# Designing a minibinder against a bacterial 8-oxo-dGTP diphosphatase

Our target is a bacterial 8-oxo-dGTP diphosphatase.

Target sequence: MNKIINVVAAVIIKNGKFLCTQRANTKYLAYKWEFPGGKVEPGEQLENALIREIKEELGCNISIKKYLLTTEHNYDFGTVKINAFLGQLIDNDPICLEHNMICWLDSSKLNDLDWAEADLPIVSYLQKTEKDLNERLILEA

Starting minibinder: SEEEDYFQLFKSAVKVLSIRDESGQPAEDLILEPNKPDALDAVAAILAVVKEEGLDLDDMTPEEFFEKFPPYAKGLVAFLQ

Computed backbone of the complex, before any changes:
Amino acid sequence: MNKIINVVAAVIIKNGKFLCTQRANTKYLAYKWEFPGGKVEPGEQLENALIREIKEELGCNISIKKYLLTTEHNYDFGTVKINAFLGQLIDNDPICLEHNMICWLDSSKLNDLDWAEADLPIVSYLQKTEKDLNERLILEA
Amino acid sequence: SEEEDYFQLFKSAVKVLSIRDESGQPAEDLILEPNKPDALDAVAAILAVVKEEGLDLDDMTPEEFFEKFPPYAKGLVAFLQ
Repeated sequence: MNKIINVVAAVIIKNGKFLCTQRANTKYLAYKWEFPGGKVEPGEQLENALIREIKEELGCNISIKKYLLTTEHNYDFGTVKINAFLGQLIDNDPICLEHNMICWLDSSKLNDLDWAEADLPIVSYLQKTEKDLNERLILEA
Repeated sequence: SEEEDYFQLFKSAVKVLSIRDESGQPAEDLILEPNKPDALDAVAAILAVVKEEGLDLDDMTPEEFFEKFPPYAKGLVAFLQ
């Protein structure tokens, strides 16, 4: 029976660029690129888990604007389900606290990064929907 | 190893710093660890050599990389220390 790993991830947009993060030398998926986030703890609400993880990893606070999609990928170590949300920075810019590096990147160049497999459908989704997401951030600001 | 970790960091950072839009302008804002203030300068210096010589970092071993970019180069010394 495959282990299910529930993950939350934030799609954060600033000045038309997307925040991308590179995993450090970790046990799994070392040096792969991903949207920032982490595992949901038992009994934890998805949005609260995401706010907690972003604060821990990037030192900043986000508001969650919209659920985007859930991805699923079967790795040898388990099935990763990523619940992706649109997030907006409330206060300061992200700081690279836990990742190997982070970058803001134009949507047209997202495919230049070596993404973790579970994150690839999020990249595709964003390239199709970027205009709508930017408009949503403006209207809900 | 520490050397392999730095090689992966440098290789990844150089690749990101090289990303250009269709106009040839930077399409990225790369952010590195805040406690290594000279790291971006070191990455930029490596990128300049990579472009000038047409190098492919994916074809290099960590040993070849650090032979090419030894720690005595300005900026690199600070990053590797």

Every structure and outcome here comes from a computer model's reading of the interface, and none has been measured in a laboratory.

## 1. Ser12→Glu + Glu33→Leu + Lys74→Glu

We begin with Ser12→Glu + Glu33→Leu + Lys74→Glu, and predicted binding is far weaker than for the starting design, our parent sequence. Ser12, in the binder's first helix, hydrogen-bonds to the target's Gln22 and rests against its Met101. Binder Glu33, in the following loop, only grazes target Cys96, while binder Lys74 makes no lasting contact. The variant cannot be placed reliably, so we cannot separate the mutations, and we keep the parent.

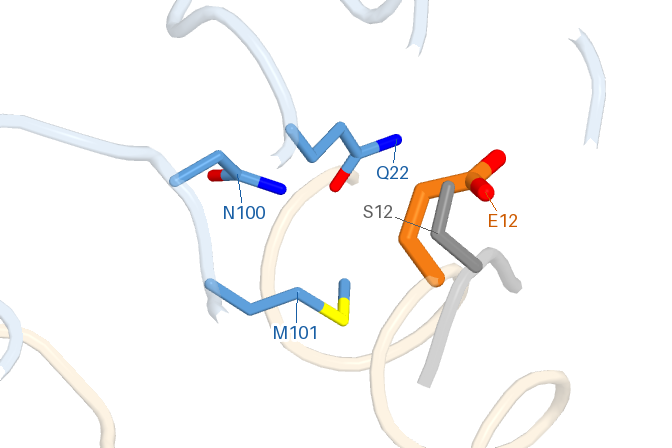
Ser12→Glu beside target Gln22, Asn100 and Met101, with the old side chain in gray, the new one in orange and target residues in blue. The close-ups each come from a single predicted structure, whose polar contacts are dashed; a bond that most other predictions lack is treated as absent in the text.

## 2. Leu9→Thr + Ala27→Phe + Glu28→Leu

Leu9→Thr + Ala27→Phe + Glu28→Leu scores far below the parent. The binder's Leu9 normally leans on target Asn100. In the binder's loop, Ala27 meets target Asp106 through a hydrogen bond between their backbones, and Glu28 brushes target Lys17, Trp104 and Leu105. A phenyl ring may be awkward where backbones approach so closely, but the model finds no dependable arrangement in which to check that.

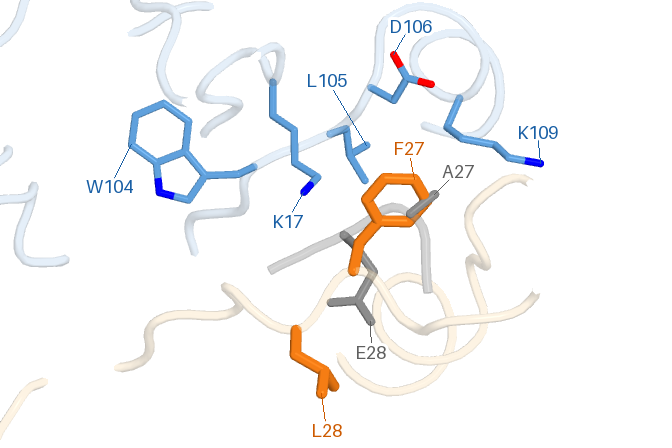
Ala27→Phe + Glu28→Leu near target Lys17, Trp104, Leu105, Asp106 and Lys109.

## 3. Leu32→Arg

Leu32→Arg is predicted to diminish binding sharply. This loop leucine lies against the target's Met101, one greasy side chain on another. With arginine, the binder's placement becomes uncertain. The mutation stands alone, so the loss belongs to this position, plausibly because a charged group is a poor partner for methionine.

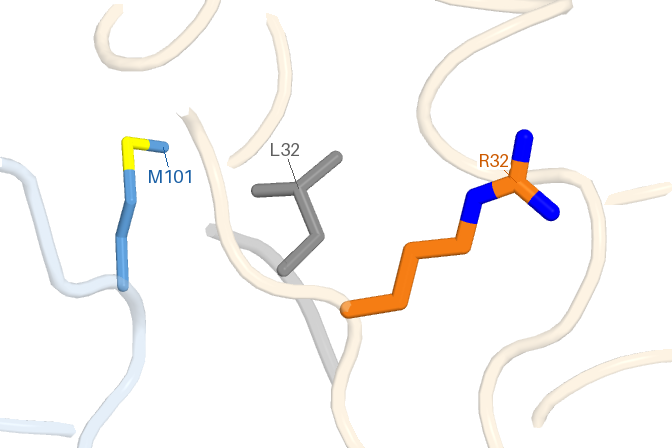
Leu32→Arg next to target Met101.

## 4. Ala27→Val

With Ala27→Val, predicted binding is much weaker. Valine adds just two methyl groups, yet the model no longer settles on a complex. Those methyls branch right beside the backbone, which in the parent hydrogen-bonds to target Asp106. We might infer that this part of the loop has little tolerance for anything larger than alanine, which would also fit step 2.

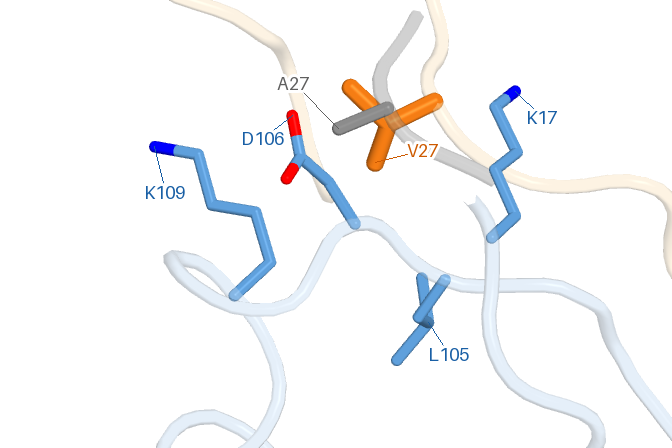
Ala27→Val among target Lys17, Leu105, Asp106 and Lys109.

## 5. Asp5→Glu + Ile19→Ser + Asp29→Ser

Asp5→Glu + Ile19→Ser + Asp29→Ser lands far below the parent, with no trustworthy docking. Early in the binder's first helix, Asp5 hydrogen-bonds to target Asn25 and Tyr31. Further along, Ile19 nestles against target Leu105, Lys109 and Asp112. In the loop, Asp29 lies against target Trp104 and pairs with its backbone. Serine cannot supply isoleucine's nonpolar bulk, which makes that mutation a suspect, though any of the three could contribute.

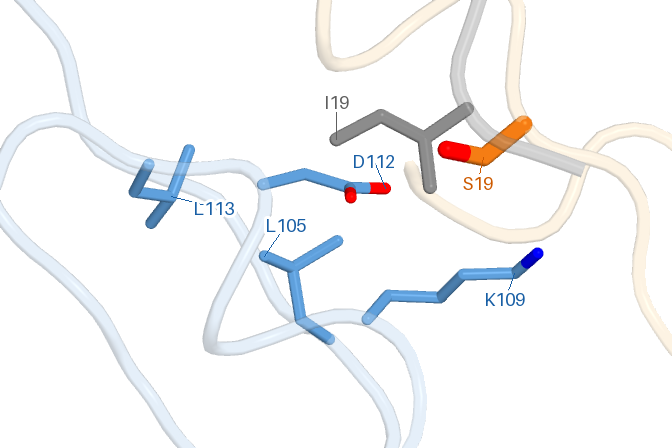
Ile19→Ser facing target Leu105, Lys109, Asp112 and Leu113.

## 6. Arg20→Pro + Ala27→Tyr + Glu28→Lys

For Arg20→Pro + Ala27→Tyr + Glu28→Lys, the prediction is a steep drop in binding. The parent's Arg20 hydrogen-bonds through its backbone to target Lys109, and proline tends to disrupt a helix like the one it sits in. Binder position 27 again receives a large ring beside target Asp106, and position 28 reverses its charge near target Lys17. Each is a possible liability, but the modelled complex is too uncertain to choose among them.

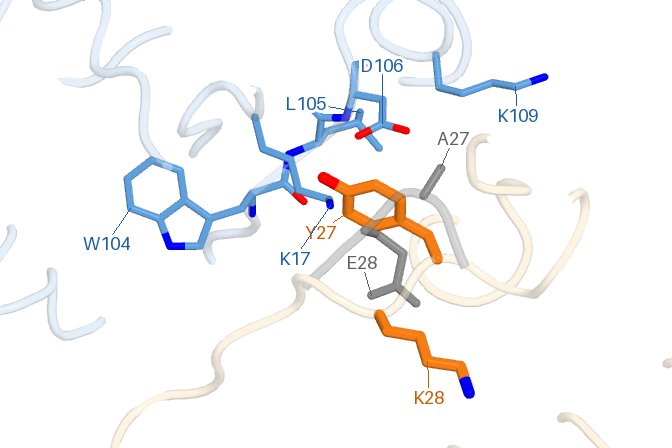
Ala27→Tyr + Glu28→Lys, with the variant overlaid on the parent's pose, near target Lys17, Trp104, Asp106 and Lys109.

## 7. Leu32→Gln

Leu32→Gln is predicted to diminish binding greatly. Once more the parent's contact with target Met101 gives way to an unresolved complex. Glutamine is neutral and near leucine in size, so charge alone cannot account for both this result and the arginine one. The simpler inference is that binder position 32 favors a hydrophobic side chain.

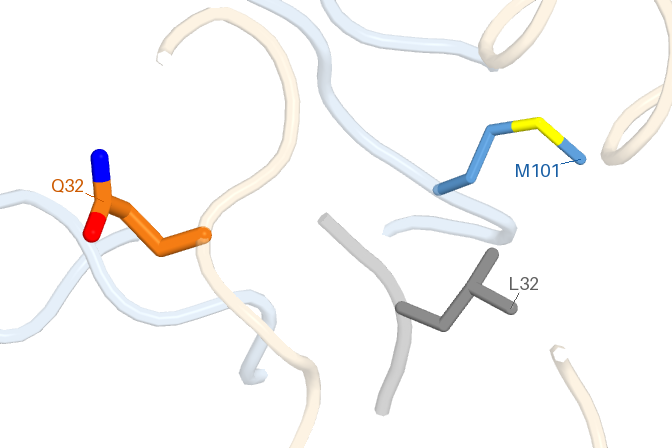
Leu32→Gln beside target Met101, with the variant overlaid on the parent's pose.

## 8. Asp5→Tyr + Leu9→Asn + Asp29→Met

Asp5→Tyr + Leu9→Asn + Asp29→Met gives far weaker predicted binding. The binder gives up the carboxylate that bonds to target Asn25 and Tyr31, the leucine against target Asn100, and the aspartate beside target Trp104. Methionine might seem a natural neighbor for tryptophan, but with no reliable placement we cannot judge it separately. Our parent sequence is still the starting design.

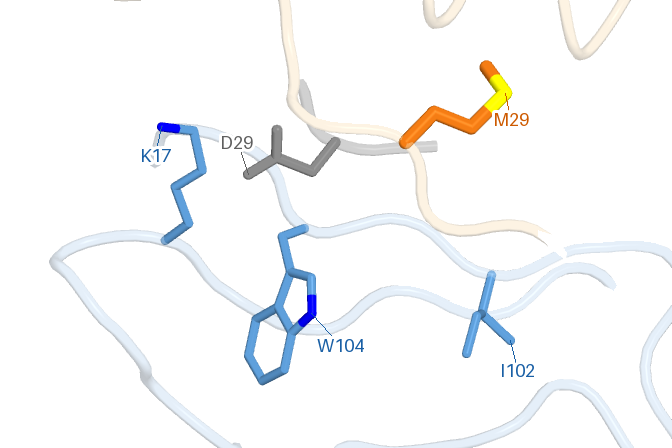
Asp29→Met near target Lys17, Ile102 and Trp104, with the variant overlaid on the parent's pose.

## 9. Asp21→Glu + Ala27→Asn + Asp29→Ser

Asp21→Glu + Ala27→Asn + Asp29→Ser scores well below the parent, a large loss. Binder Asp21 sits close to the like-charged target Asp106, and Glu21 is clear of it. However, Asn27 also loses touch with Asp106, while Ser29 stays against target Trp104 without the backbone hydrogen bond.

The binder's helix adjusts too. Ile19 leaves target Leu105 and Arg20 loses its bond to target Lys109. Binder Lys15 now bonds to the backbone of target Asp112 and binder Ser23 reaches target Lys109, but binder Glu22 comes near Asp112's negative charge. The new contacts apparently do not make up for the loosened loop.

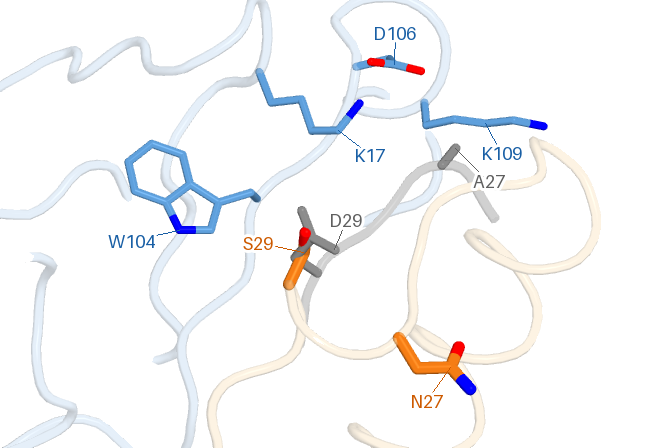
Asp29→Ser + Ala27→Asn alongside target Lys17, Trp104, Asp106 and Lys109.

## 10. Ala13→Tyr + Glu33→Val + Pro34→Leu

Ala13→Tyr + Glu33→Val + Pro34→Leu is predicted to diminish binding, and the binder shifts on the target. Tyr13 keeps alanine's contact with target Met101. Val33 now pairs with the backbone of target Ile102, the partner of binder Ile31 in the parent, and position 34 moves from target Ile95 to Met101.

Binder Asp29 gains a salt bridge to target Lys17, but binder Asp5 loses its bond to target Tyr31. Binder Ser12 leaves Met101, and binder Val16 trades target Cys103 for it. The loop seems to have slid into a less favorable alignment, so the parent stays.

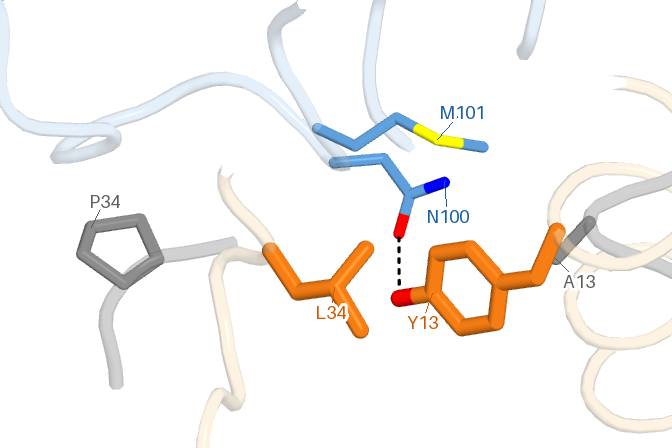
Pro34→Leu + Ala13→Tyr near target Asn100 and Met101, with the old binder overlaid on the new pose.

## 11. Ile19→Tyr + Asp21→Glu + Glu33→Tyr

Predicted binding is far weaker with Ile19→Tyr + Asp21→Glu + Glu33→Tyr. An aromatic ring replaces the isoleucine against target Leu105, Lys109 and Asp112, and another replaces the glutamate skimming target Cys96. Binder position 21, near target Asp106 in the parent, remains acidic. Crowding is conceivable, but the model offers no firm structure. Both a smaller and a larger residue at position 19 have now accompanied large losses, though never alone.

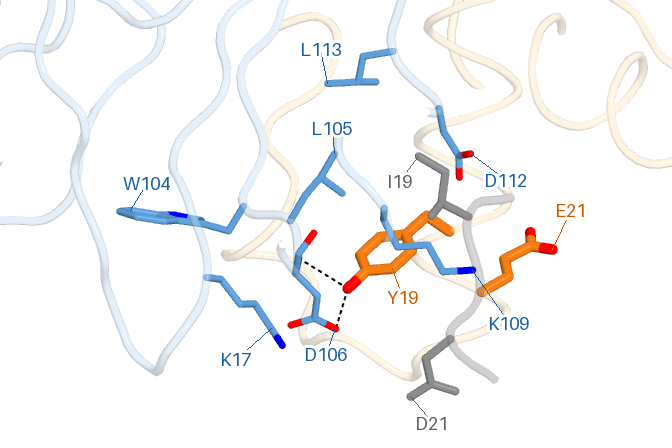
Ile19→Tyr + Asp21→Glu near target Leu105, Asp106, Lys109, Asp112 and Leu113.

## 12. Glu33→Pro

Glu33→Pro is predicted to boost binding. Where glutamate only skims the target's Cys96, proline settles against both Cys96 and Asn100. Its ring offers a compact nonpolar surface and restricts the backbone, so, together with the binder's Pro34, it may hold the loop in a suitable shape. This mutation earns the credit by itself, and the variant becomes our parent sequence.

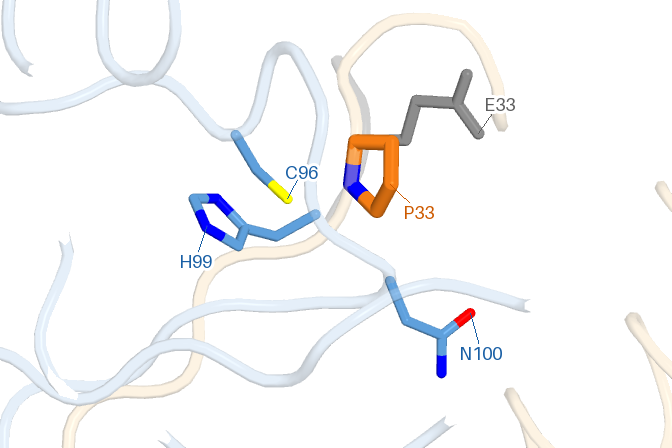
Glu33→Pro beside target Cys96, His99 and Asn100.

## 13. Ser23→Ala + Ala39→Ile + Ala44→Lys

Ser23→Ala + Ala39→Ile + Ala44→Lys scores below the new parent. Position 23 is in the binder's first helix and the others are in its second, and none holds a steady contact with the target before or after. Elsewhere, binder Lys15 gains a contact with target Asp112, while binder Ala27 no longer rests against target Asp106. These contacts do not clearly explain the loss, and we leave the mutations behind.

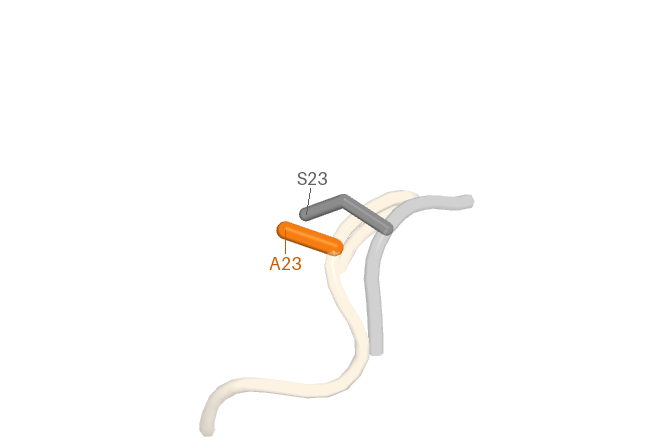
Ser23→Ala, with no target residue near enough to be drawn.

## 14. Arg20→Leu + Ser23→Ala + Tyr72→Glu

With Arg20→Leu + Ser23→Ala + Tyr72→Glu, predicted binding is stronger. Leu20 gives up the backbone bond to target Lys109 and only brushes target Trp104 and Leu105. Ala23 now touches Lys109, while position 72, in the binder's third helix, remains out of contact.

Around them the interface reorganizes. Binder Glu22 forms a salt bridge with target Lys109, although it also nears the like-charged target Asp112, and binder Gln25 comes against target Lys17. Binder Ala27 lets go of target Asp106, and the repulsion between Asp106 and binder Asp21 disappears. Better charge pairing may explain the gain. Ser23→Ala also appeared in the previous step's loss, so context matters and no single mutation gets the credit. All three enter the parent sequence.

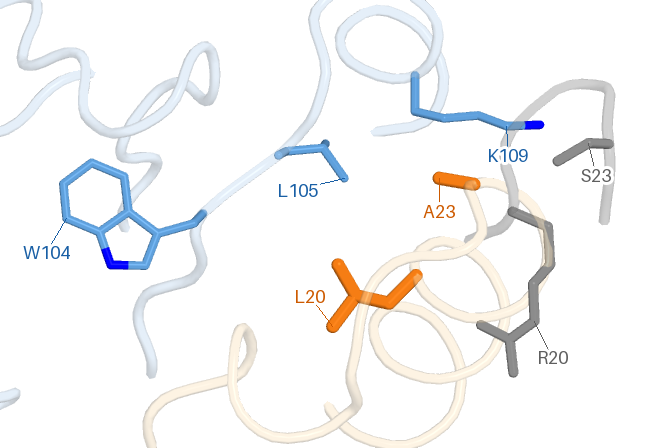
Arg20→Leu + Ser23→Ala near target Trp104, Leu105 and Lys109, with the old binder overlaid on the new pose.

## 15. Ala13→Lys + Val16→Ala + Ala23→Leu

Ala13→Lys + Val16→Ala + Ala23→Leu is predicted to diminish binding severely, leaving the binder without a convincing position. All three lie on its first helix. In the parent, Ala13 touches target Met101, Val16 sits against target Trp33 and Cys103, and Ala23 meets target Lys109. Adding charge beside methionine and trimming a hydrophobic contact could both be costly, as could the extra bulk at position 23.

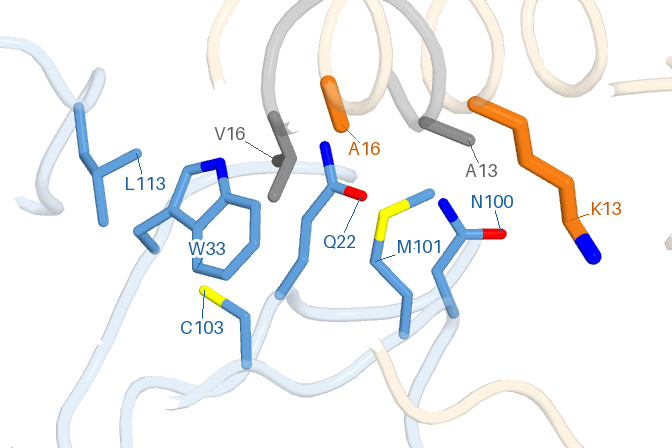
Val16→Ala + Ala13→Lys among target Gln22, Trp33, Met101 and Cys103.

## 16. Ser12→Asp + Glu22→Phe + Gln25→Ala

Ser12→Asp + Glu22→Phe + Gln25→Ala scores about level with the parent. Asp12 keeps the hydrogen bond to target Gln22 and leans on that residue instead of target Met101. Phe22 loses the salt bridge to target Lys109, but also removes the repulsion with target Asp112.

In the parent's loop, Gln25 touches target Lys17 and Leu105 and bonds to the backbone of target Trp104 and Asp106, whereas Ala25 merely skims Lys17. Binder Ile19 also slips off Leu105. The contacts do not explain why so much loss costs so little, and we retain the parent.

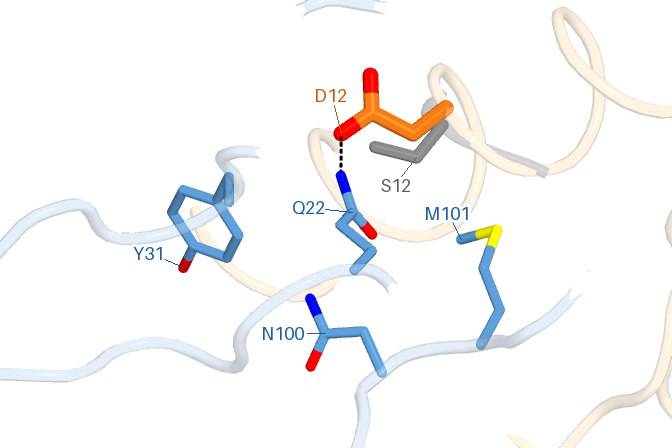
Ser12→Asp near target Gln22, Tyr31, Asn100 and Met101.

## 17. Leu20→Val + Gln25→Lys + Leu32→Ser

Predicted binding falls a long way with Leu20→Val + Gln25→Lys + Leu32→Ser. Val20 keeps only a faint contact with target Leu105. Lys25 replaces glutamine's hydrogen bonds with a positive charge near target Lys17, and binder Asp29 loses its salt bridge to that lysine.

Leu32 only lightly touches target Cys96 and Met101 in this parent, but Ser32 pairs with the backbone of target Ile102, and binder Leu30 pairs with target Trp104. The loop thus appears to have slipped by one residue, and binder Ala13 and Ala23 lose their target contacts as well. Both repulsion and another polar residue at position 32 are plausible causes.

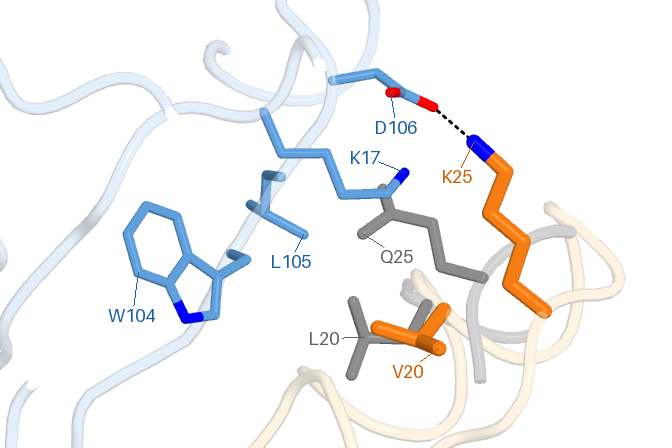
Gln25→Lys + Leu20→Val near target Lys17, Trp104, Leu105 and Asp106.

## 18. Gln8→Phe + Ser12→Tyr + Ile31→Val

Gln8→Phe + Ser12→Tyr + Ile31→Val leaves predicted binding essentially unchanged. Phe8 lies against target Tyr31, as glutamine does. Tyr12 spreads across target Gln22, Tyr31 and Met101 but lacks serine's hydrogen bond. Val31 preserves both the backbone pairing and the contact with target Ile102. Meanwhile, binder Asp5 loses its bond to target Tyr31 and binder Pro33 leaves target Asn100. Added aromatic contact may offset those losses, and the parent stays.

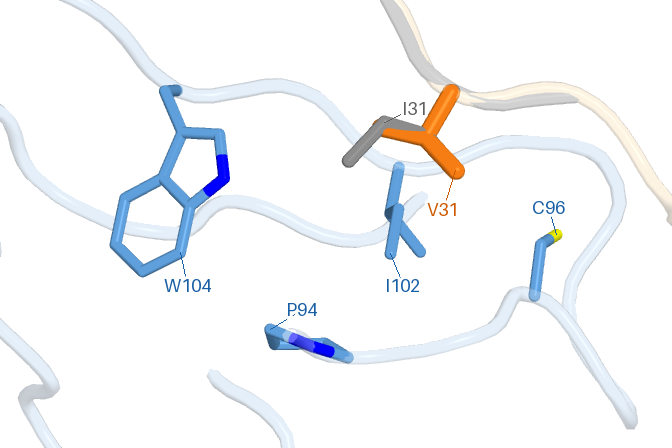
Ile31→Val among target Pro94, Cys96, Ile102 and Trp104.

## 19. Pro37→Ser + Pro70→Asn + Pro71→Glu

Pro37→Ser + Pro70→Asn + Pro71→Glu is predicted to boost binding. Position 37 lies in the binder's second helix and the other two in its third, and none has a lasting target contact in either version. The contacts therefore offer no explanation. Removing prolines might help these helices form, but that is conjecture. We carry all three mutations forward.

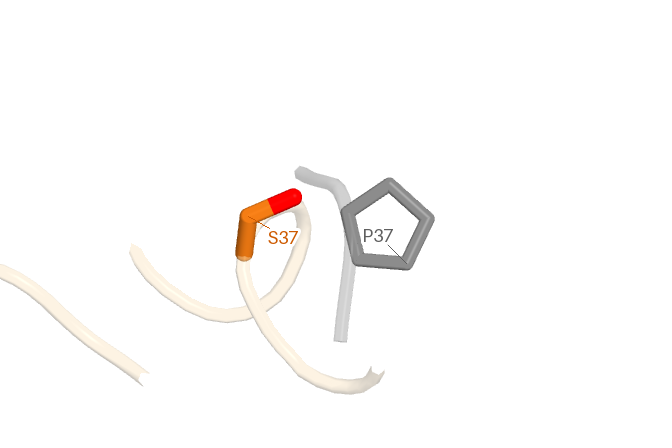
Pro37→Ser, with no target residue close enough to appear.

## What this target wants from a binder

The best design combines the mutations from steps 12, 14 and 19. Its predicted binding is far stronger than at the start, and its interface is modelled with confidence.

Final sequence: SEEEDYFQLFKSAVKVLSILDEAGQPAEDLILPPNKSDALDAVAAILAVVKEEGLDLDDMTPEEFFEKFNEEAKGLVAFLQ

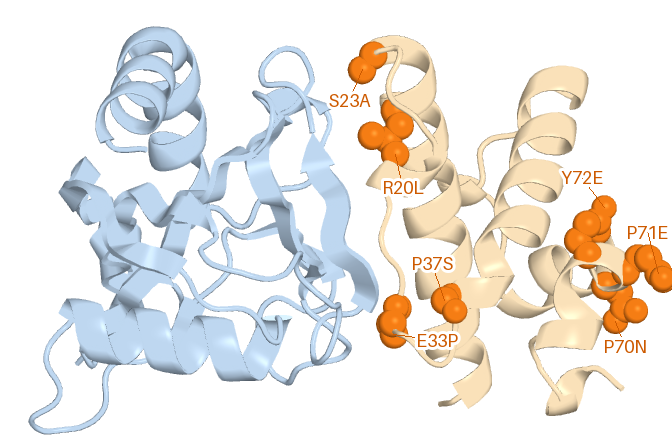
The whole final complex, with the target in pale blue, the binder in pale orange and the side chains that differ from the start as orange spheres.

The predictions favor a helix and an extended loop working together. On the binder's helix, Asp5 offers hydrogen bonds to target Asn25 and Tyr31, a small Ala13 meets target Met101, and hydrophobic Val16 and Ile19 cover target Trp33, Cys103 and Leu105. These positions were changed only in combinations, so their individual importance is inferred. Binder positions 8 and 12 appear more accommodating.

In the loop, the predictions favor keeping the backbones of binder residues 29 and 31 paired with target Trp104 and Ile102. The clearest side-chain preferences are leucine at binder position 32, against target Met101, and proline at 33, against target Cys96 and Asn100. Binder Glu22 and Asp29 complement target Lys109 and Lys17, although Glu22 and the hydrogen-bonding Gln25 could be replaced in one combination at little predicted cost.

The predictions disfavor polar residues at binder position 32 and, at least in the starting pose, anything tried that is larger than alanine at 27. More tentatively, they argue against positive charge near target Lys17 and against mutations that slide the loop out of its alignment with the target's strand.